Side-chain swaps in a nanobody directed at a Rubrobacter HicB antitoxin

The target was a HicB family antitoxin from a type II toxin-antitoxin system of Rubrobacter, possibly a single domain of it. The binder was a 114-residue nanobody (VHH).

Target sequence: MEKRSETMRRFAVAIHPDPEDGGFVASIPSLPGVYGQGETEEEALEDVKAALEFTLESMAERGEELPAGDEIVRELAV

Starting nanobody: QVQLVESGGGLVQVGGSLRLSCVVSGSDISEYNVGWYRQAPGKRREMVADIYTNGDIRYAGSVKGRFTISRDNAKKTSYLQMNNVKPEDTGVYYCRLLGPRHYWGQGTQVTVSS

Computed backbone of the complex, before any changes:
Amino acid sequence: MEKRSETMRRFAVAIHPDPEDGGFVASIPSLPGVYGQGETEEEALEDVKAALEFTLESMAERGEELPAGDEIVRELAV
Amino acid sequence: QVQLVESGGGLVQVGGSLRLSCVVSGSDISEYNVGWYRQAPGKRREMVADIYTNGDIRYAGSVKGRFTISRDNAKKTSYLQMNNVKPEDTGVYYCRLLGPRHYWGQGTQVTVSS
């Protein structure tokens, strides 16, 4: 019951506009192949979260080592 | 230039079956996740099924067990087999390539009549 650390993984998400079809594309930089999309940033975030959860579940089902997640992400203005 | 052309839409009775096809030109599809999405009038476009480059498949809960997505990379084609269709399956169905780039087809209408 006590060990929930594996369910509290944090991942950095990159979200940006899609210049060709509009809306937004989200990705997980530390997990190539995990993408999401939506008409708003919130929708793209929800979609990539679902894709991430599916990917982690599939990795676990195959017996693959799960990633620990990202530690901390910060933005720098230049 | 990449083009996605969906086909196979039309009118189908509740409980019936329909097979959609998506043919891609202008690119290989082996590097892309292929998805099928649908949009009903007045609603947002929603994911129906995704098939990943490694062959993993994700379905929306509302279609799991009734729909089957597949891909044939050699033919640059994805299929969506729709079985036991319900009125809520009505909408425009789009195929989509998703990777570092993102491409949509124009859609094919599916109408489930009761």

The site spanned a strand surface around V25, Y35, G36 and Q37, a helical face bearing A51, F54 and R62, a loop at G33, and an acidic stretch containing D18, E20 and D21. Residues are numbered sequentially along each chain, without an antibody numbering scheme.

All structures, and all judgments of whether binding rose, fell or held, were computed rather than measured. Each step applied one or more swaps to the running best, initially the starting nanobody.

1. D56G + G99A changed a CDR2 aspartate that lay against target F54 and formed a salt bridge with target R62, and a CDR3 glycine that grazed target Y35. Carrying both, the nanobody was predicted to bind more weakly than the starting design, which was retained. No reliable binding pose emerged. Loss of the salt bridge is a plausible cause, although the swaps were not separated.

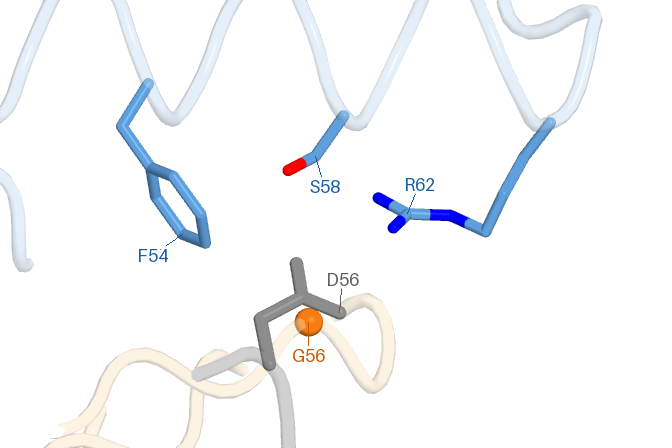
D56G beside target F54, S58 and R62, with the old side chain gray, the new one orange and target residues blue. Here and below, any dashes link polar atoms that lie close in one sampled model; the text counts only contacts that most of the models share.

2. Y52F removed the hydroxyl from a CDR2 tyrosine resting on target F54. The swap left the nanobody a stronger predicted binder and was carried forward. F52 contacted both target A51 and F54, suggesting that this helical patch prefers a wholly nonpolar ring. Binder R101 also gained salt bridges to target D18 and D21 and contact with E20.

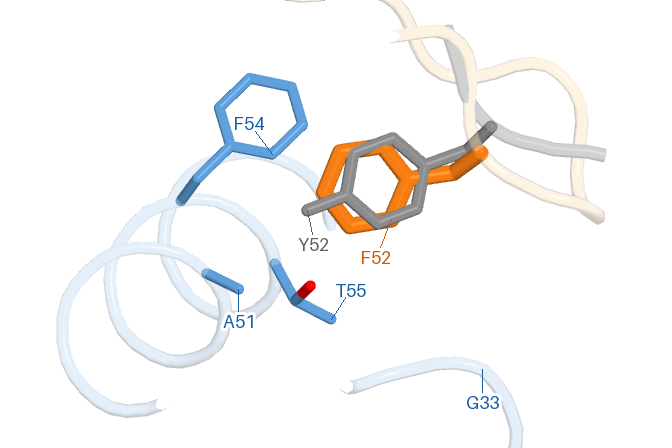
Y52F beside target G33, A51, F54 and T55.

3. L98H replaced a CDR3 leucine seated on target V25, Y35, G36 and Q37. When binding was computed, the swap hurt it greatly and was discarded. The variant could not be placed with confidence. A flat, polar imidazole was probably a poor substitute for a branched aliphatic group on this strand surface.

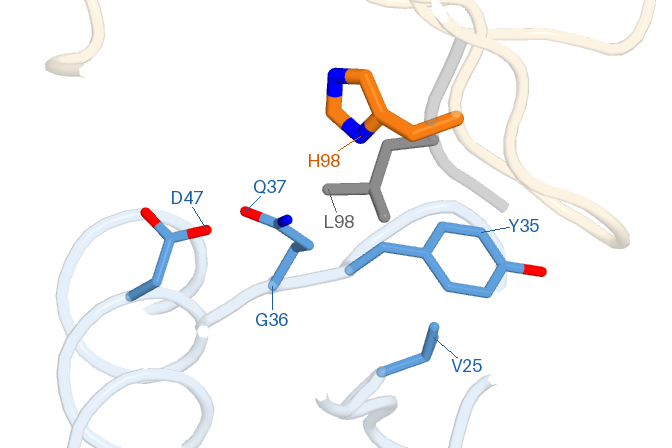
L98H beside target V25, Y35, G36 and Q37.

4. D56L put leucine in place of the aspartate that touched target F54 and paired with target R62. This CDR2 swap sharply weakened predicted binding and was dropped. No dependable pose was found. Leucine could in principle pack against a phenyl ring but cannot pair with arginine, so the charge appeared to matter, consistent with step 1.

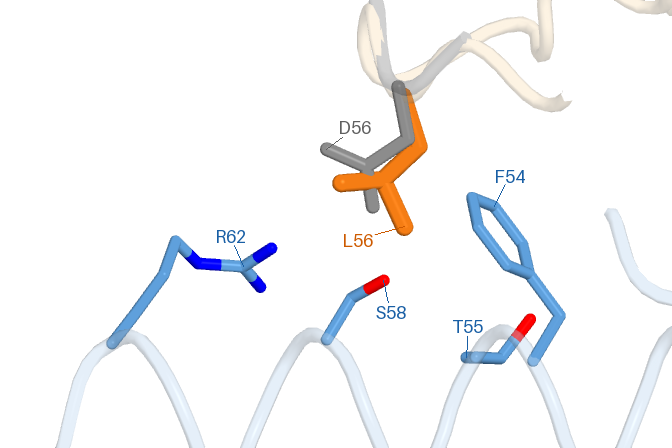
D56L beside target F54, T55, S58 and R62.

5. L98M exchanged the leucine on target V25, Y35, G36 and Q37 for methionine. Introduced into the running best, it produced a large loss in modelled binding and was rejected. The pose was uncertain. Because methionine is also nonpolar, the site seemed to require leucine's shape as well as its hydrophobicity.

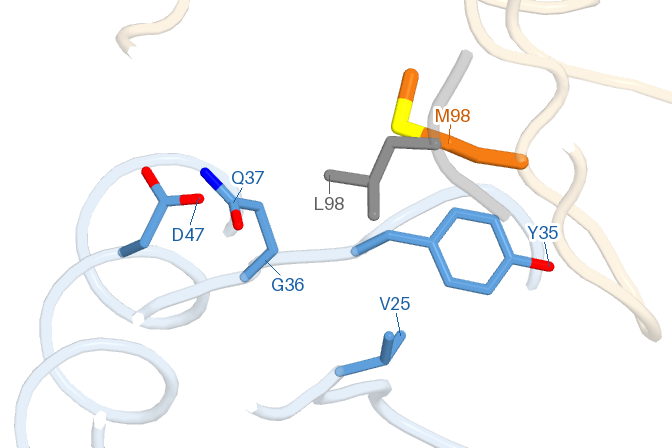
L98M beside target V25, Y35, G36 and Q37.

6. F52N substituted a small amide for the ring lying against target A51 and F54. In the calculations it appeared to compromise binding, so F52 stayed. No convincing complex was obtained. Asparagine presumably offered too little nonpolar surface to cover this part of the helix.

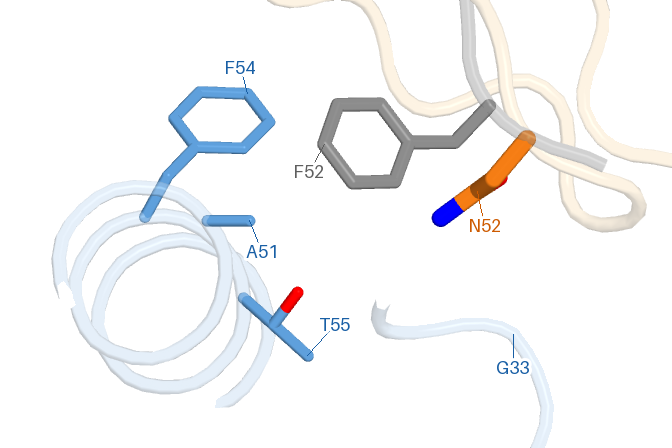
F52N beside target G33, A51, F54 and T55.

7. H102V replaced a CDR3 histidine that contacted target D18, G23, V25 and Q37 and hydrogen-bonded to Q37 and the G22 backbone. Carrying it, the nanobody was expected to bind more strongly, and it became the running best. V102 touched only target D18 and V25, while binder R58 gained contact with target A51. The shorter reach of valine does not itself explain the gain, though a compact nonpolar group may sit more easily on V25.

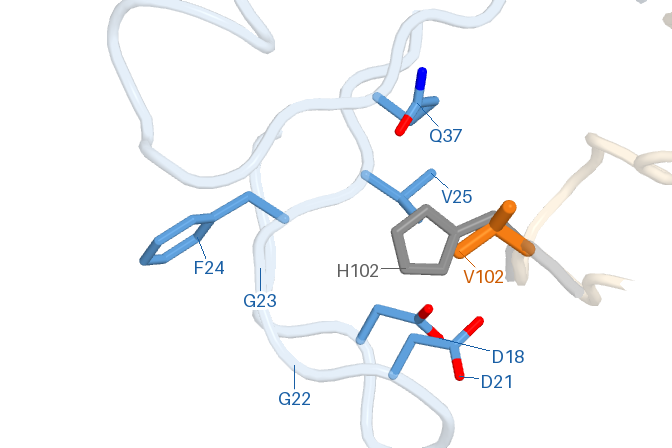
H102V beside target D18, G22, G23, V25 and Q37.

8. N33D + N54T altered a CDR1 asparagine hydrogen-bonded to the backbone of target G33 and a CDR2 asparagine that brushed target R62. The pair left the nanobody a much weaker predicted binder and was set aside. D33 scarcely reached G33, T54 made no stable contact, and binder R58 lost target A51. Aspartate lacks the amide's hydrogen-bond donor, which may account for the loss, but N54T could have contributed.

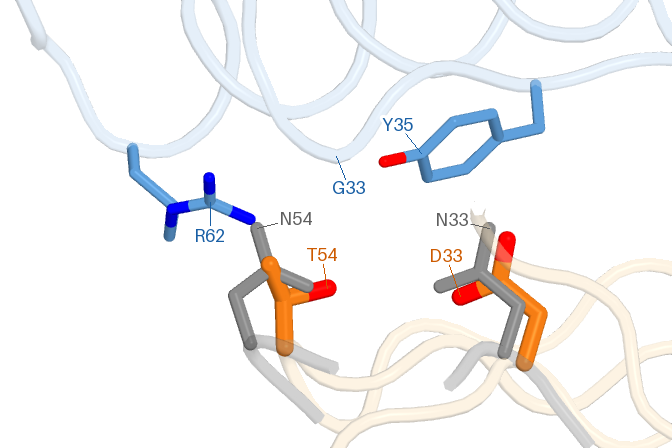
N33D + N54T beside target G33, Y35 and R62.

9. F52Y + T53I changed the ring on target A51 and F54 and the adjacent threonine, which grazed target G33. Evaluated computationally, the pair hurt binding and was not kept. Y52 held F54, but both it and binder R58 lost A51, while I53 remained marginal. This mirrored step 2 and suggested that the hydroxyl was again unfavorable.

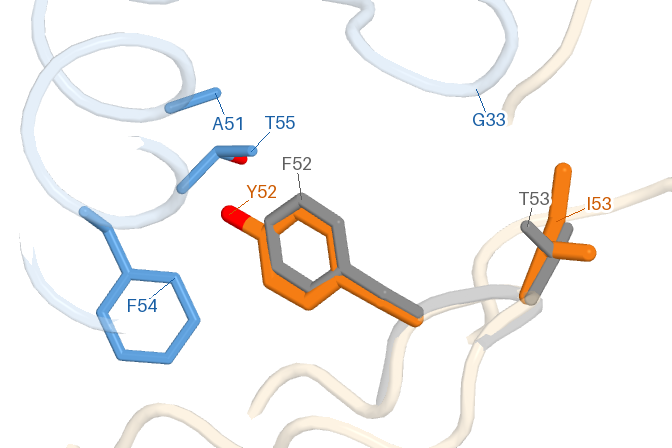
F52Y + T53I beside target G33, A51, F54 and T55.

10. L98F placed an aromatic ring where leucine met target V25, Y35, G36 and Q37. This CDR3 swap severely weakened modelled binding, and leucine was retained. The variant had no trustworthy pose. The larger, rigid ring probably could not reproduce leucine's fit against the strands.

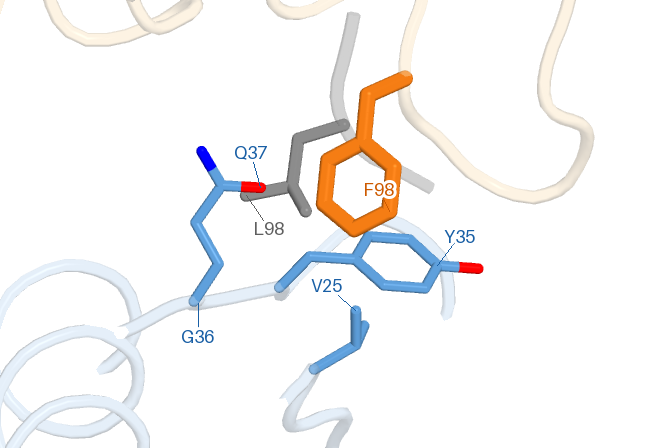
L98F beside target V25, Y35, G36 and Q37.

11. L98F + V102F replaced that same leucine together with the valine touching target D18 and V25. Introduced into the running best, the pair produced a large predicted loss and was discarded. Again the nanobody could not be reliably positioned. L98F alone had been similarly damaging, so little could be inferred about V102F except that it offered no rescue.

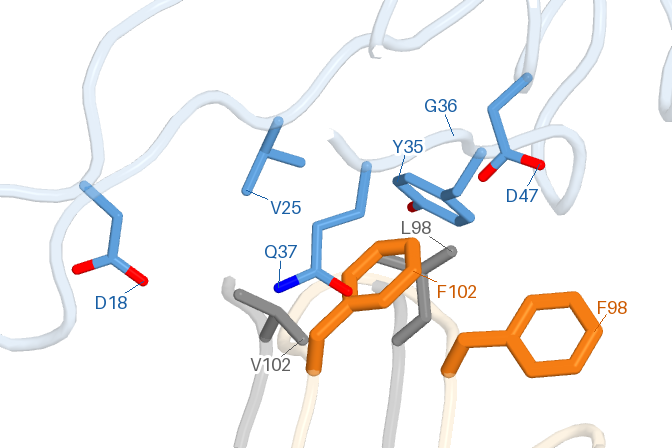
L98F + V102F beside target D18, V25, Y35, G36 and Q37.

12. R96Q + P100L changed two CDR3 residues: an arginine that just reached target Q37, and a proline that lay on target Y35 and made a backbone hydrogen bond to target H16. In the model the pair appeared to boost binding, and both swaps were carried forward. Q96 and L100 preserved those contacts, while binder L98 lost target V25. The contacts therefore do not explain the gain, and neither swap can be credited alone.

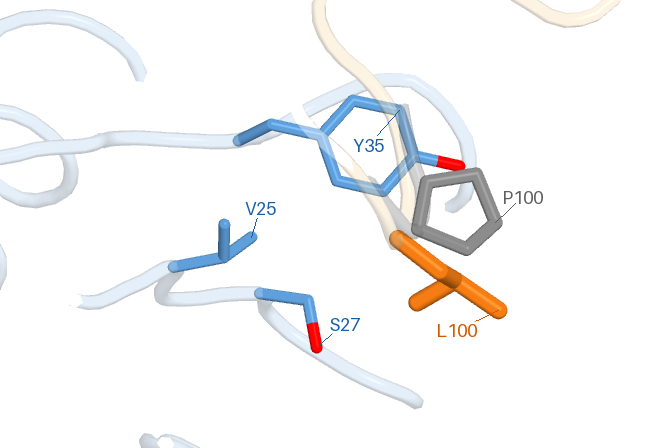
P100L beside target V25, S27 and Y35.

13. R58G + L98I removed a CDR2 side chain resting on target F54 and moved the branch point of the leucine on target Y35, G36 and Q37. Carrying both, the nanobody was predicted to bind far more weakly than the running best, which stood. No secure pose resulted. Lost packing on the helix, an altered fit on the strand, or both could have been responsible.

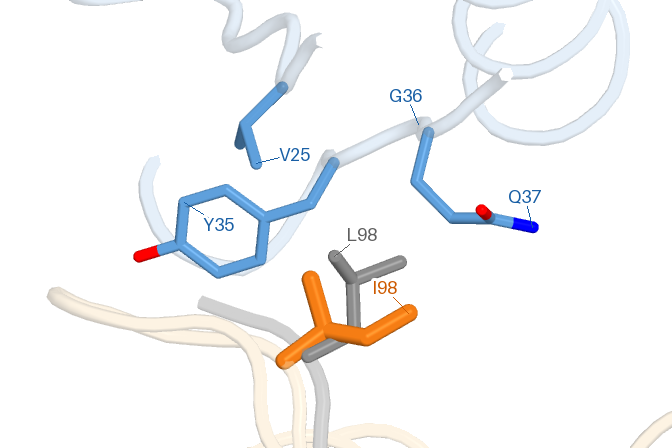
L98I, with the variant laid onto the earlier design's pose, beside target V25, Y35, G36 and Q37.

14. Q96R + G99P replaced a glutamine that brushed target Q37 and a glycine in light contact with target V25 and Y35. The pair left the nanobody a much weaker computed binder and was rejected. R96 formed a salt bridge with target D18 and P99 met target Y35, while binder N33, Y37 and F52 gained contacts with target Y35, Q37 and G33, respectively. However, F52 lost target A51, and binder L98 lost target G36 and Q37. Since earlier designs had tolerated R96, the proline may have bent CDR3 and unseated L98, though it was not tested alone.

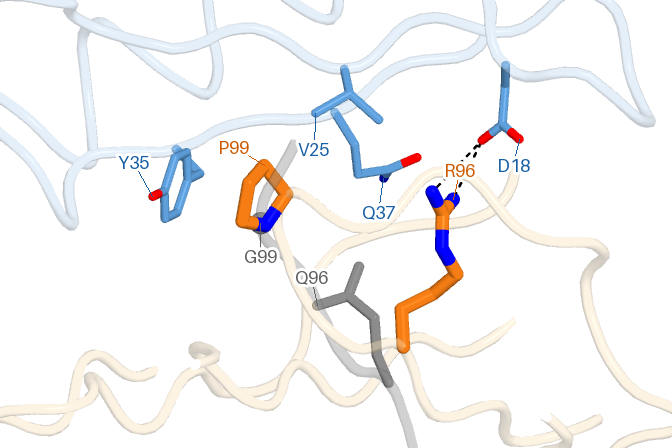
Q96R + G99P beside target D18, V25, Y35 and Q37.

15. N33K put lysine in place of the asparagine hydrogen-bonded to the backbone of target G33. When binding was modelled, the swap hurt it badly and was dropped. K33 lacked that bond and only grazed target Y35. A long, charged side chain was probably unable to match the geometry of the short, neutral amide.

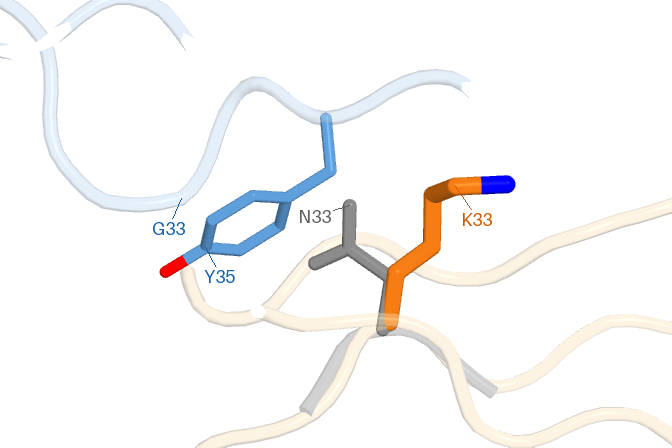
N33K beside target G33 and Y35.

16. N33H + R101L changed the same asparagine and an arginine that formed salt bridges with target D18 and E20 and lay against target P19. These CDR1 and CDR3 swaps greatly weakened predicted binding and were not adopted. H33 kept the bond to target G33 and added target V34 and Y35, and binder T53 settled against G33, but L101 only skimmed target P19 and V25. Lost charge pairing is the likelier explanation, although a cost from the bulkier histidine cannot be excluded.

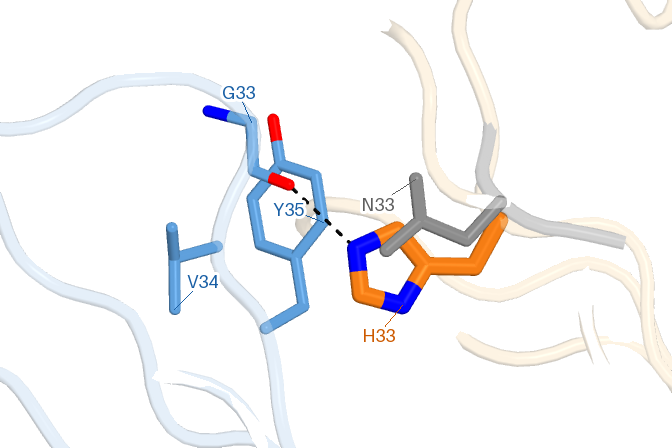
N33H beside target G33, V34 and Y35.

17. I57P + L98I altered a CDR2 isoleucine at the edge of target F54 and the leucine on target Y35, G36 and Q37. Introduced into the running best, the pair produced a large loss in computed binding and was discarded. Both new residues kept their predecessors' contacts, but binder L100 lost target Y35. Isoleucine may have shifted CDR3, or proline may have strained CDR2.

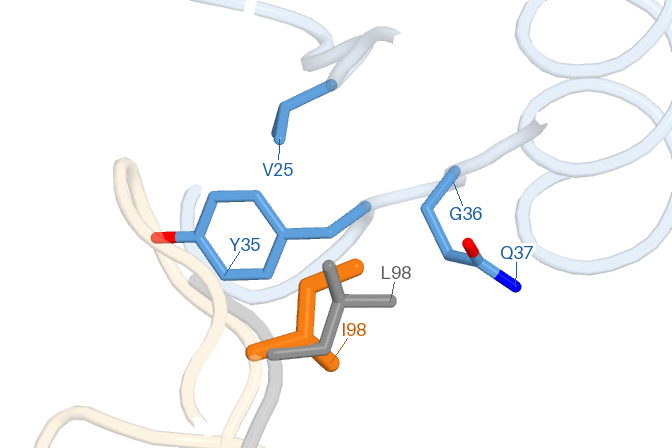
L98I beside target V25, Y35, G36 and Q37.

The best design overall was that of step 12. It carried Y52F + R96Q + P100L + H102V, had a confidently modelled interface, and was predicted to bind far better than the starting nanobody.

Final nanobody: QVQLVESGGGLVQVGGSLRLSCVVSGSDISEYNVGWYRQAPGKRREMVADIFTNGDIRYAGSVKGRFTISRDNAKKTSYLQMNNVKPEDTGVYYCQLLGLRVYWGQGTQVTVSS

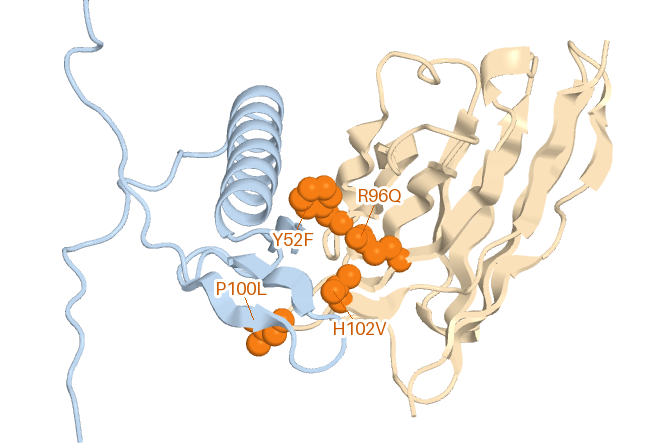
The whole final complex, with the target pale blue, the binder pale orange and side chains that differ from the start as orange spheres.

Taken together, the predictions favored nonpolar packing flanked by complementary charges. On the target's strands, they favored leucine at binder position 98 against Y35, G36 and Q37, and a compact valine at 102 against V25. Binder L100, introduced together with Q96, covered target Y35 and kept the backbone bond to target H16. On the helix, they favored phenylalanine at 52 against target A51 and F54 and aspartate at 56 opposite target R62, with binder R58 also resting on F54. A short, neutral amide at 33 suited the backbone of target G33, and arginine at 101 complemented target D18 and E20.

The predictions argued against histidine, methionine or phenylalanine at binder position 98, polar groups at 52, lysine at 33, and loss of the negative charge at 56. Isoleucine at 98, aspartate at 33, proline at 57 or 99, and removal of the arginine at 58 or 101 also appeared worth avoiding, although each was examined only alongside another swap.